# Reshaping a minibinder against a PAS domain-containing protein

The target, from *Hwanghaeella grinnelliae*: MEHTGHDGFARPADEILPPGTDARLLVFFDAWRSARSGAAVPTKRDFDPFQMPALLRFTWLYRDDPVAGDFVCLLAGEEVNRAWGHPIKDKTLRQVVGDEDYPVVQARWRKIIDTPLVQYGAKQEKLSSQDLWRAERLLMPLASADGRIDHVIGVSLYRLAGSEQKRMALFEEDIVQIPCAEI

The starting 66-residue binder: MPEYDYWGILQELLDGMQSALKLIRANGLGPEEQARLFAAVDAFFDRRFEEVHELRRAERARADRD

Predicted complex (target, then binder):
């Protein structure tokens, strides 16, 4: 699916997100920014998760939970669970990504809700003890009803790594962060 | 009736799909039979996601006319 900017946006999604972004993620991004209604970040209530029903098995949502002192997964599609090798609903971000990766991931997610910004990345990851996966991810903030930006919604598209992809898998994560004010 | 809780609907559909797939894995079926049931569950829930999308589109179309 291709966006040309005729739907009222100054910049098409394919000029904001990197070249090569999966077309389904471009549509998901447009659904998110359409829900903003003039604010920098849409509320969870105003964002319709069913705009891209084909992506729902790859969708996840976390909330910044002051009681847990961490982000907590509120929901995850079954392809997300399969890639991690277990259900992730109700787990903290630390429990999902592990202690080794947590500091970097948590810091990035803090920037997503604090700036706020949209994050895109594609990297091979070891999501289960036996499998390498290529994960293409789009992460976007959502606000609660009281206006606090305290949710991260994401879509993770997974593919098993091939032999050439395995050689690429161990390099630095390549992410793009785009302030919501520039969208 | 109040506005539907679409996030709650999504959560219940995803929970239901997970439960169905977990049950199928636990039943000790042969691999061909298990694969058929996984495909059926996938198709069932994908259809449910599309139906909710269609309901949302119809709601918005009616609201735009009013």
């Amino acid at each position: 699916m291709e966006h040309t900017g005729h739907d009222g946006f100054a910049r098409p999604a394919d000029e904001i997100l990197p070249p090569g972004t999966d077309a389904r993620l471009l549509v998901f991004f447009d659904a998110w920014r359409s829900a903003r209604s003039g604010a920098a970040v849409p509320t969870k209530r105003d964002f319709d998760p069913f705009q891209m029903p084909a992506l729902l098995r790859f969708t996840w949502l976390y909330r910044d939970d002051p009681v847990a002192g961490d982000f907590v997964c509120l929901l995850a599609g079954e392809e997300v669970n399969r890639a991690w090798g277990h259900p992730i609903k109700d787990k903290t971000l630390r429990q999902v990504v592990g202690d080794e990766d947590y500091p970097v991931v948590q810091a990035r997610w803090r920037k997503i809700i604090d700036t706020p910004l949209v994050q895109y990345g594609a990297k091979q990851e070891k999501l289960s003890s036996q499998d390498l996966w290529r994960a293409e991810r789009l992460l976007m903030p959502l606000a609660s009803a009281d206006g606090r930006i305290d949710h991260v919604i994401g879509v993770s598209l997974y593919r098993l790594a091939g032999s050439e992809q395995k050689r690429m898998a161990l390099f630095e994560e390549d992410i793009v962060q785009i302030p919501c004010a520039e969208i | 009736m109040p506005e539907y809780d679409y996030w709650g609907i999504l959560q219940e559909l995803l929970d239901g799909m997970q439960s169905a797939l977990k049950l199928i894995r636990a039943n000790g079926l042969g691999p061909e039979e298990q694969a058929r049931l996984f495909a059926a569950v996938d198709a069932f829930f994908d259809r449910r996601f599309e139906e909710v999308h269609e309901l949302r589109r119809a709601e918005r179309a009616r609201a735009d006319r009013d």

The binder's two helices lie across a hydrophobic patch that includes target Pro49, Phe50, Leu56 and Leu75, bordered by charged Asp48, Arg57, Glu78 and Lys89. Every structure and binding effect here is predicted by computer, not measured.

Each mutant is built from the best design so far, the incumbent, and its substitutions carry forward only if it takes over. Substituted residues are always the binder's.

## Tyrosine 6 to aspartate, glutamine 18 to proline

In the first helix, Tyr6 rests on target Phe50 and Gln18 on target Pro87. How does this mutant bind compared with the incumbent?

Result: Far more weakly, by prediction. Asp6 brings negative charge near target Asp48, and Pro18 makes little contact. Repulsion and proline's tendency to break helices may both contribute.

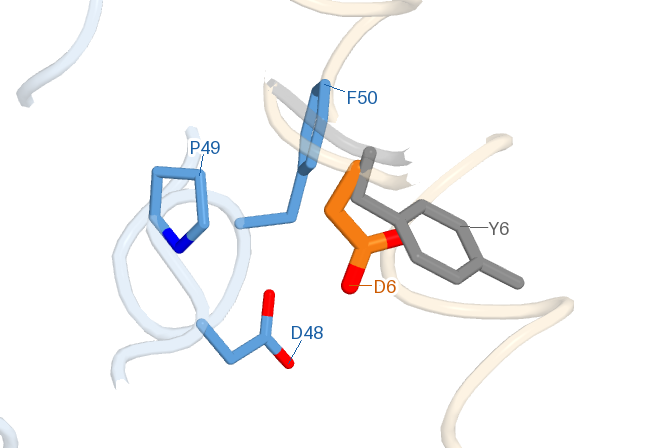
Tyrosine 6 to aspartate near target Asp48, Pro49 and Phe50, with the old side chain gray, the new orange and the target blue. Here and below, any dashes link polar atoms that lie close in one sampled model; the text follows the consensus of the predictions, so the two can differ.

## Glutamine 11 to arginine, alanine 63 to arginine

Gln11 lies against target Lys89; Ala63, late in the second helix, has no stable contact. Keep, cut or indifferent?

Result: Keep; predicted binding improves, making this the incumbent. Arg11 lies along Lys89 despite their like charges, and Arg63 stays free. Binder Met17 and Gln18 gain contact with target Glu78, but the gain has no clear explanation.

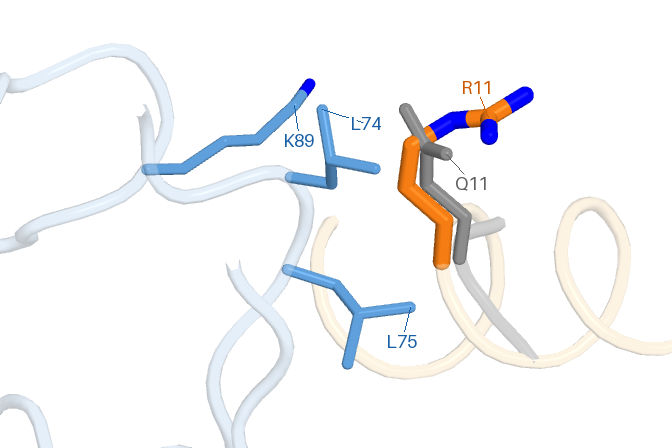
Glutamine 11 to arginine beside target Leu74, Leu75 and Lys89.

## Isoleucine 9 to valine, phenylalanine 49 to tyrosine, arginine 56 to tyrosine

Ile9 grazes target Phe50. In the second helix, Phe49 covers target Pro53 and Leu56, and Arg56 pairs with target Asp48. Where does the mutant stand?

Result: Behind the incumbent in predicted binding. Val9 still grazes Phe50, and Tyr49 now reaches it. Tyr56 touches Asp48 but forfeits the salt bridge, one possible cost.

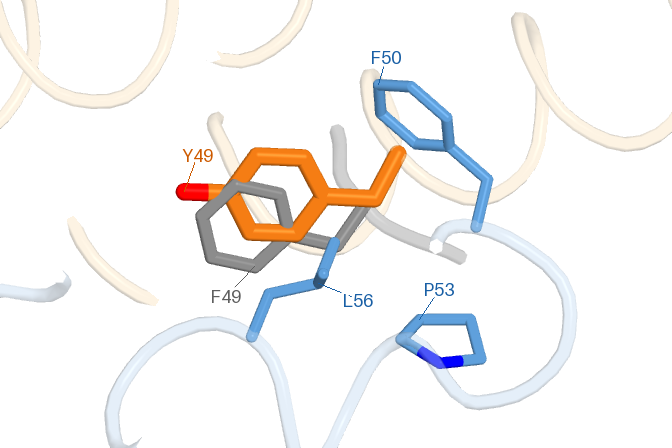
Phenylalanine 49 to tyrosine among target Phe50, Pro53 and Leu56.

## Phenylalanine 49 to tyrosine, valine 52 to isoleucine

Phe49 covers target Pro53 and Leu56, while Val52 meets target Phe50. How does binding compare?

Result: It is predicted to be weaker. Both new side chains touch Phe50, and binder Gln18 leaves target Glu78. Crowding is conceivable, but the contacts give no firm reason.

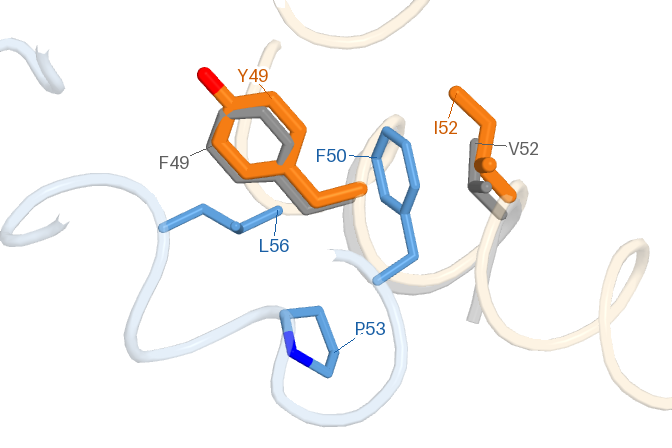
Phenylalanine 49 to tyrosine and valine 52 to isoleucine near target Phe50, Pro53 and Leu56.

## Arginine 11 to leucine, leucine 14 to valine

Arg11 flanks target Lys89; Leu14 sits on target Leu75 and Gly77. Keep, cut or indifferent?

Result: Cut; computed binding worsens greatly. Leu11 moves to Leu75, Val14 only brushes target Ala76, and binder Trp7 loses target Leu75 and Leu142. Valine may be too short to fill leucine's place.

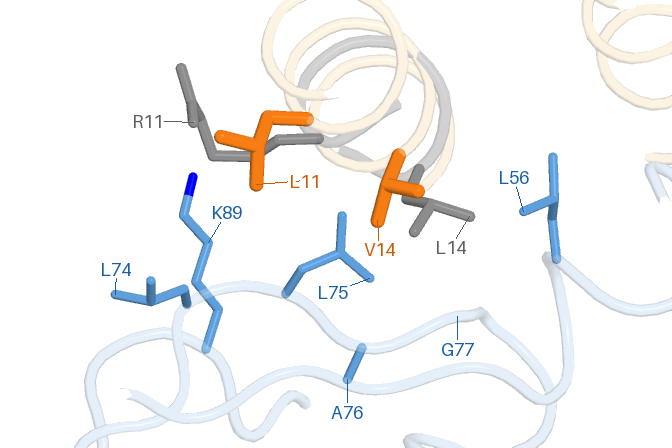
Arginine 11 to leucine and leucine 14 to valine by target Leu56, Leu74 to Gly77, and Lys89.

## Arginine 11 to tyrosine, arginine 56 to glutamate

These arginines meet target Lys89 and Asp48, respectively. Where does this mutant stand?

Result: Behind, as modelled. Tyr11 hydrogen-bonds to Lys89, but Glu56 sets acid against acid, and binder Arg60 also loses its bridge to Asp48. Repulsion there plausibly contributes.

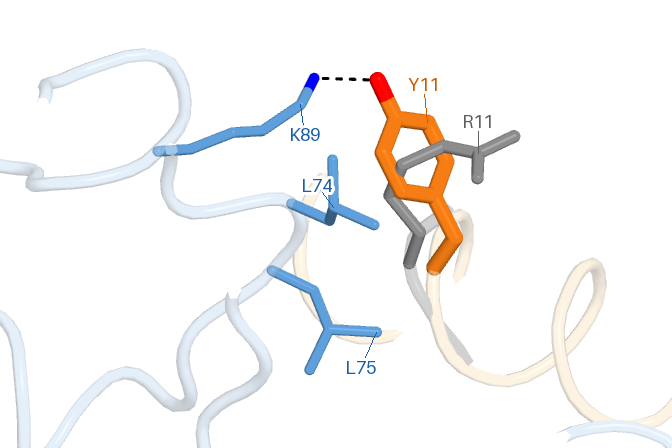
Arginine 11 to tyrosine beside target Leu74, Leu75 and Lys89.

## Tryptophan 7 to aspartate, leucine 10 to phenylalanine

Trp7 nestles among target Phe47, Pro49, Leu61, Leu75, Leu142 and Ile153, hydrogen-bonding to the target's Lys44 backbone. Leu10 covers the adjoining hydrophobic patch. How does the mutant bind?

Result: Far more weakly in the prediction, which finds no reliable placement. A small, charged aspartate probably cannot replace a large ring in this oily pocket.

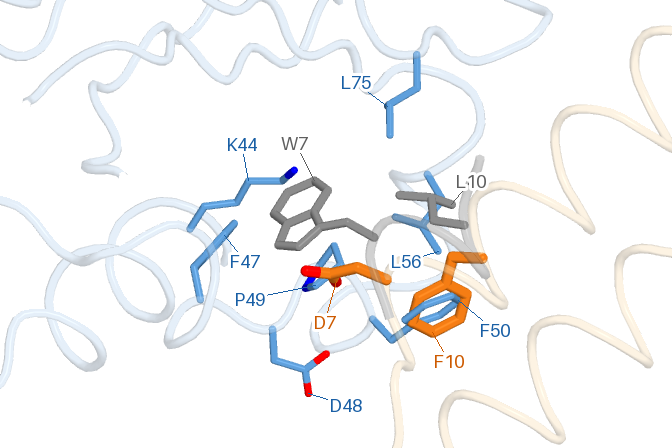
Tryptophan 7 to aspartate and leucine 10 to phenylalanine, overlaid on the earlier pose near target Lys44, Phe47 to Phe50, Leu56 and Leu75.

## Leucine 14 to serine, aspartate 46 to serine

Leu14 contacts target Leu75 and Gly77; binder Asp46 pairs with target Arg57. Keep, cut or indifferent?

Result: Cut; predicted binding falls steeply. Ser14 holds no lasting contact, and Ser46 offers Arg57 only a hydrogen bond. As with valine, shrinking position 14 likely sacrifices hydrophobic packing.

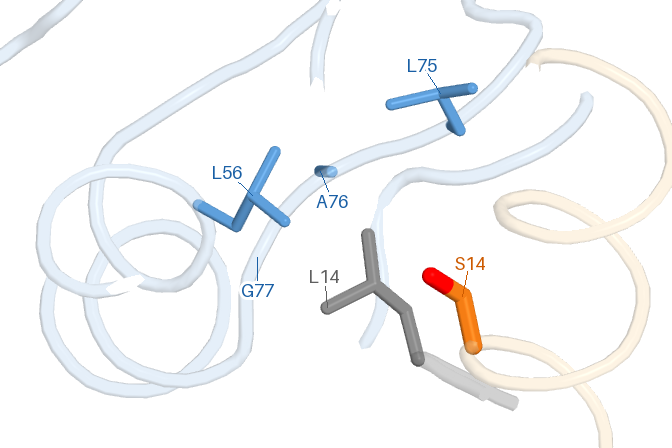
Leucine 14 to serine facing target Leu56, Leu75, Ala76 and Gly77.

## Tyrosine 6 to tryptophan, leucine 10 to phenylalanine, leucine 13 to methionine

All three touch target Phe50, and Leu10 also meets target Pro49, Leu56 and Leu75. Where does the mutant stand?

Result: Behind in computed binding. Those contacts persist and Phe10 adds target Thr59, but binder Trp7 loses target Leu142. Extra bulk may disturb the fit.

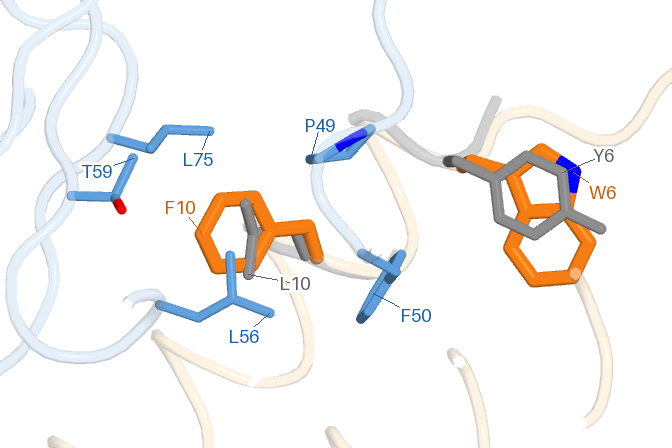
Leucine 10 to phenylalanine and tyrosine 6 to tryptophan around target Pro49, Phe50, Leu56, Thr59 and Leu75.

## Tryptophan 7 to glutamine, leucine 21 to arginine, arginine 56 to lysine

Trp7 fills its pocket, Leu21 touches target Glu78, and Arg56 bridges to target Asp48. How does binding compare?

Result: It is predicted to be far weaker, with no trustworthy pose. Both mutants lacking Trp7 behave this way, suggesting an anchor, though neither changes it alone.

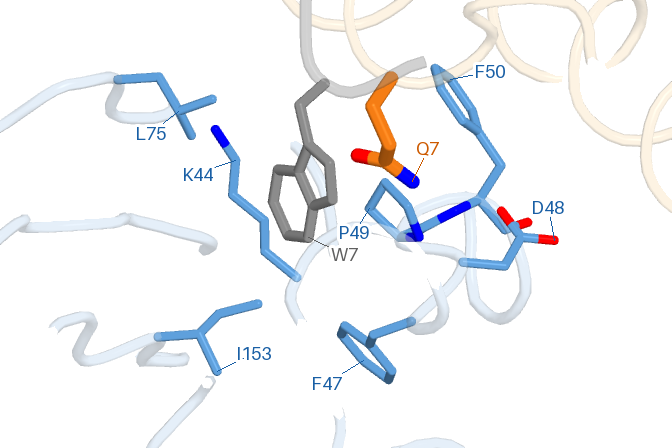
Tryptophan 7 to glutamine, overlaid on the earlier pose near target Lys44, Phe47 to Phe50, Leu75 and Ile153.

## Arginine 25 to histidine, aspartate 42 to isoleucine

Arg25 skims target Glu78; Asp42 forms a salt bridge and a hydrogen bond with target Arg57. Keep, cut or indifferent?

Result: Indifferent; predicted binding is about flat, so the incumbent stays. His25 has no stable partner, while Ile42 and binder Asp46 lean on Arg57. Packing may offset the lost polar bonds.

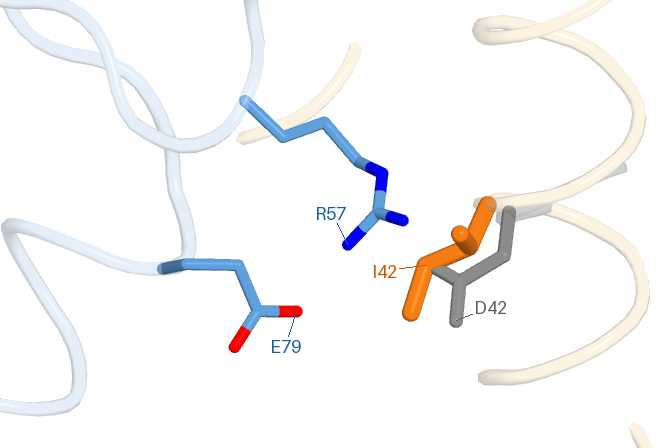
Aspartate 42 to isoleucine near target Arg57 and Glu79.

## Methionine 17 to lysine, arginine 56 to tyrosine

Met17 lies against target Glu78, and Arg56 pairs with target Asp48. Where does this mutant stand?

Result: Ahead in predicted binding, so it becomes the incumbent. Lys17 bridges to Glu78 despite nearby target Arg57, and Tyr56 hydrogen-bonds to the backbone of target Arg45 and Asp46. Binder Arg11 gains bonds to target Asp90 and the Leu74 backbone. This polar network may explain the gain; Tyr56 lacked its backbone bonds in the earlier mutant carrying it.

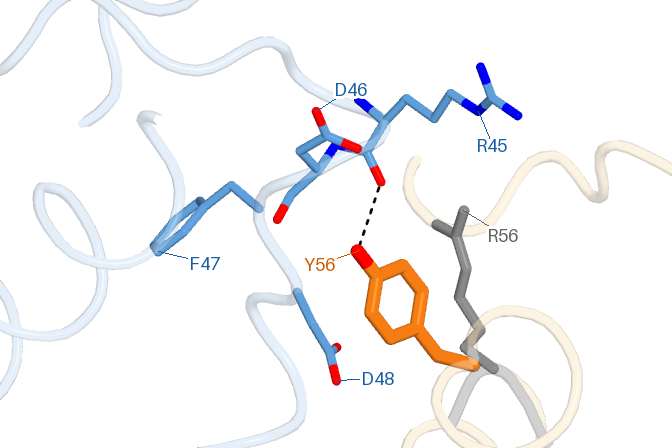
Arginine 56 to tyrosine by target Arg45 to Asp48, with the old binder overlaid on the new pose.

## Tyrosine 4 to isoleucine, aspartate 15 to glutamate

Tyr4, in the opening loop, has no steady partner; Asp15 pairs with target Lys89. How does the mutant bind?

Result: About as the incumbent does, by prediction, so nothing carries forward. Ile4 stays free, and Glu15 touches Lys89 without a salt bridge, suggesting that pairing matters little.

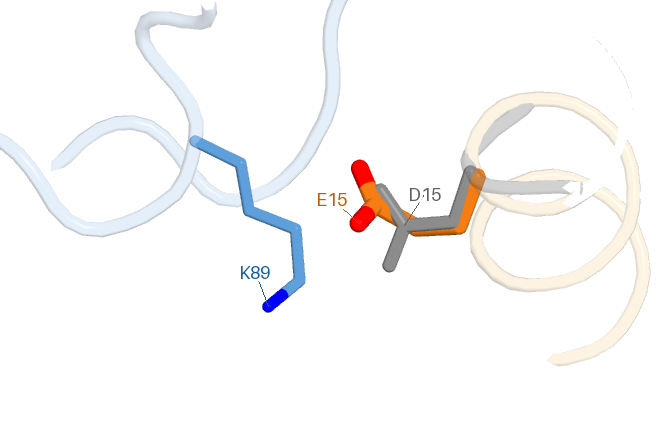
Aspartate 15 to glutamate beside target Lys89.

## Arginine 11 to tyrosine, leucine 21 to lysine

Arg11 now bonds to target Leu74 and Asp90 and touches Leu75 and Lys89; Leu21 meets target Glu78. Keep, cut or indifferent?

Result: Cut; modelled binding worsens sharply. Tyr11 retains only Lys89. Lys21 bridges to Glu78 but approaches positive target Arg57. Losing arginine's bonds is a likely cost.

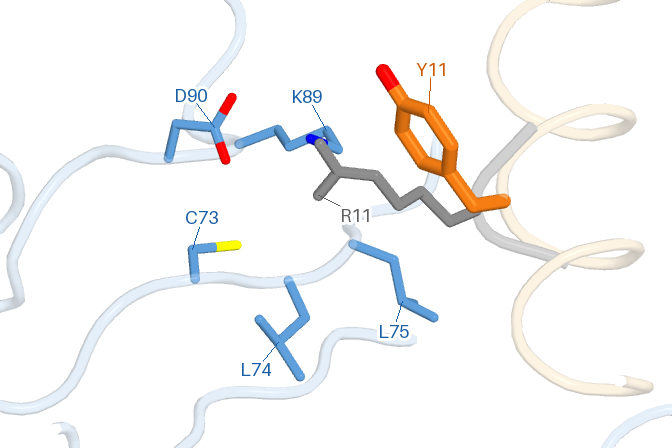
Arginine 11 to tyrosine near target Cys73 to Leu75, Lys89 and Asp90.

## Arginine 11 to alanine, histidine 53 to leucine

Arg11 reaches target Leu74 and Asp90. His53 hydrogen-bonds to target Asp48 and touches Phe50 and Gln51. Where does the mutant stand?

Result: Far behind in predicted binding. Ala11 keeps only target Leu75, and Leu53 only Phe50. Polar bonds vanish from both helices, and either loss could matter.

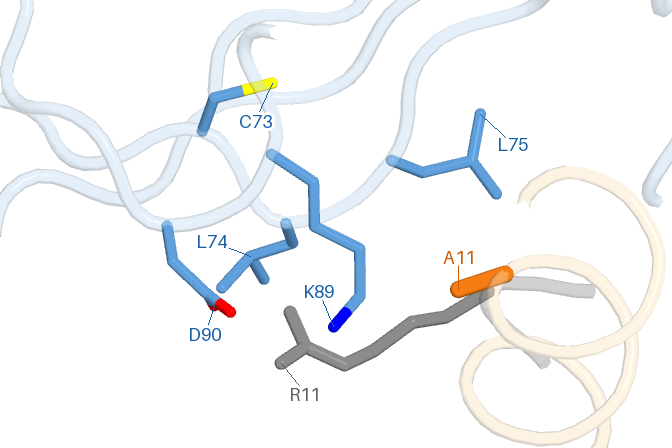
Arginine 11 to alanine near target Cys73 to Leu75, Lys89 and Asp90.

## Aspartate 46 to leucine, phenylalanine 49 to tyrosine, arginine 57 to lysine

Binder Asp46 and Arg57 have no stable contacts at this point; Phe49 covers target Phe50, Pro53 and Leu56. How does binding compare?

Result: It is predicted to be tighter, and the mutant takes over. Leu46 settles on Pro53, Tyr49 keeps the same partners, and Lys57 stays free. Leucine's added packing is a plausible cause, though not isolated.

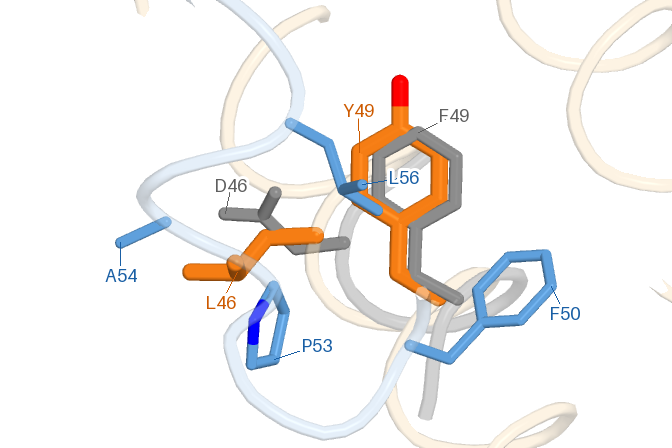
Phenylalanine 49 to tyrosine and aspartate 46 to leucine near target Phe50, Pro53, Ala54 and Leu56.

## What the target wants

The best design overall, predicted to bind far better than the start: MPEYDYWGILRELLDGKQSALKLIRANGLGPEEQARLFAAVDAFFLRRYEEVHELYKAERARRDRD

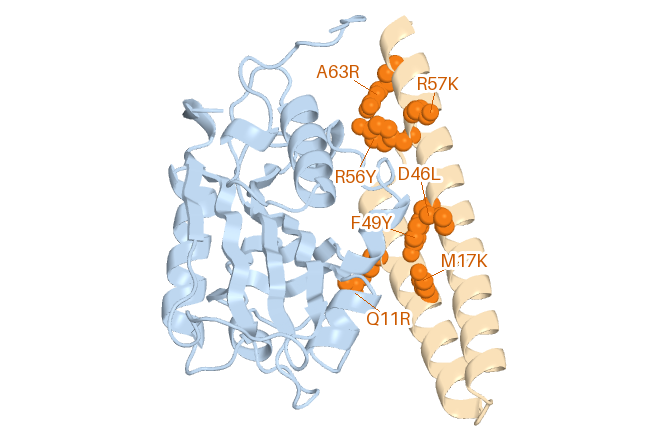
The final complex, with the target pale blue, the binder pale orange and changed side chains as orange spheres.

The predictions favor a hydrophobic core of binder Trp7 in the pocket by target Phe47, with Leu10 and Leu14 over target Leu75. On the second helix, they favor an aromatic ring at 49 and leucine at 46 against target Pro53, without establishing tyrosine over phenylalanine.

Around that core, they favor binder side chains with polar partners: Arg11 for target Leu74 and Asp90, Lys17 for Glu78, His53 for Asp48, and Tyr56 for the Arg45–Asp46 backbone. Binder positions 4, 15, 25 and 42 appear more tolerant.

They argue against replacing Trp7 or Arg11, shrinking Leu14, adding bulk around target Phe50, placing acids beside target Asp48, and putting proline mid-helix. Because every mutant combines substitutions, each preference remains an inference.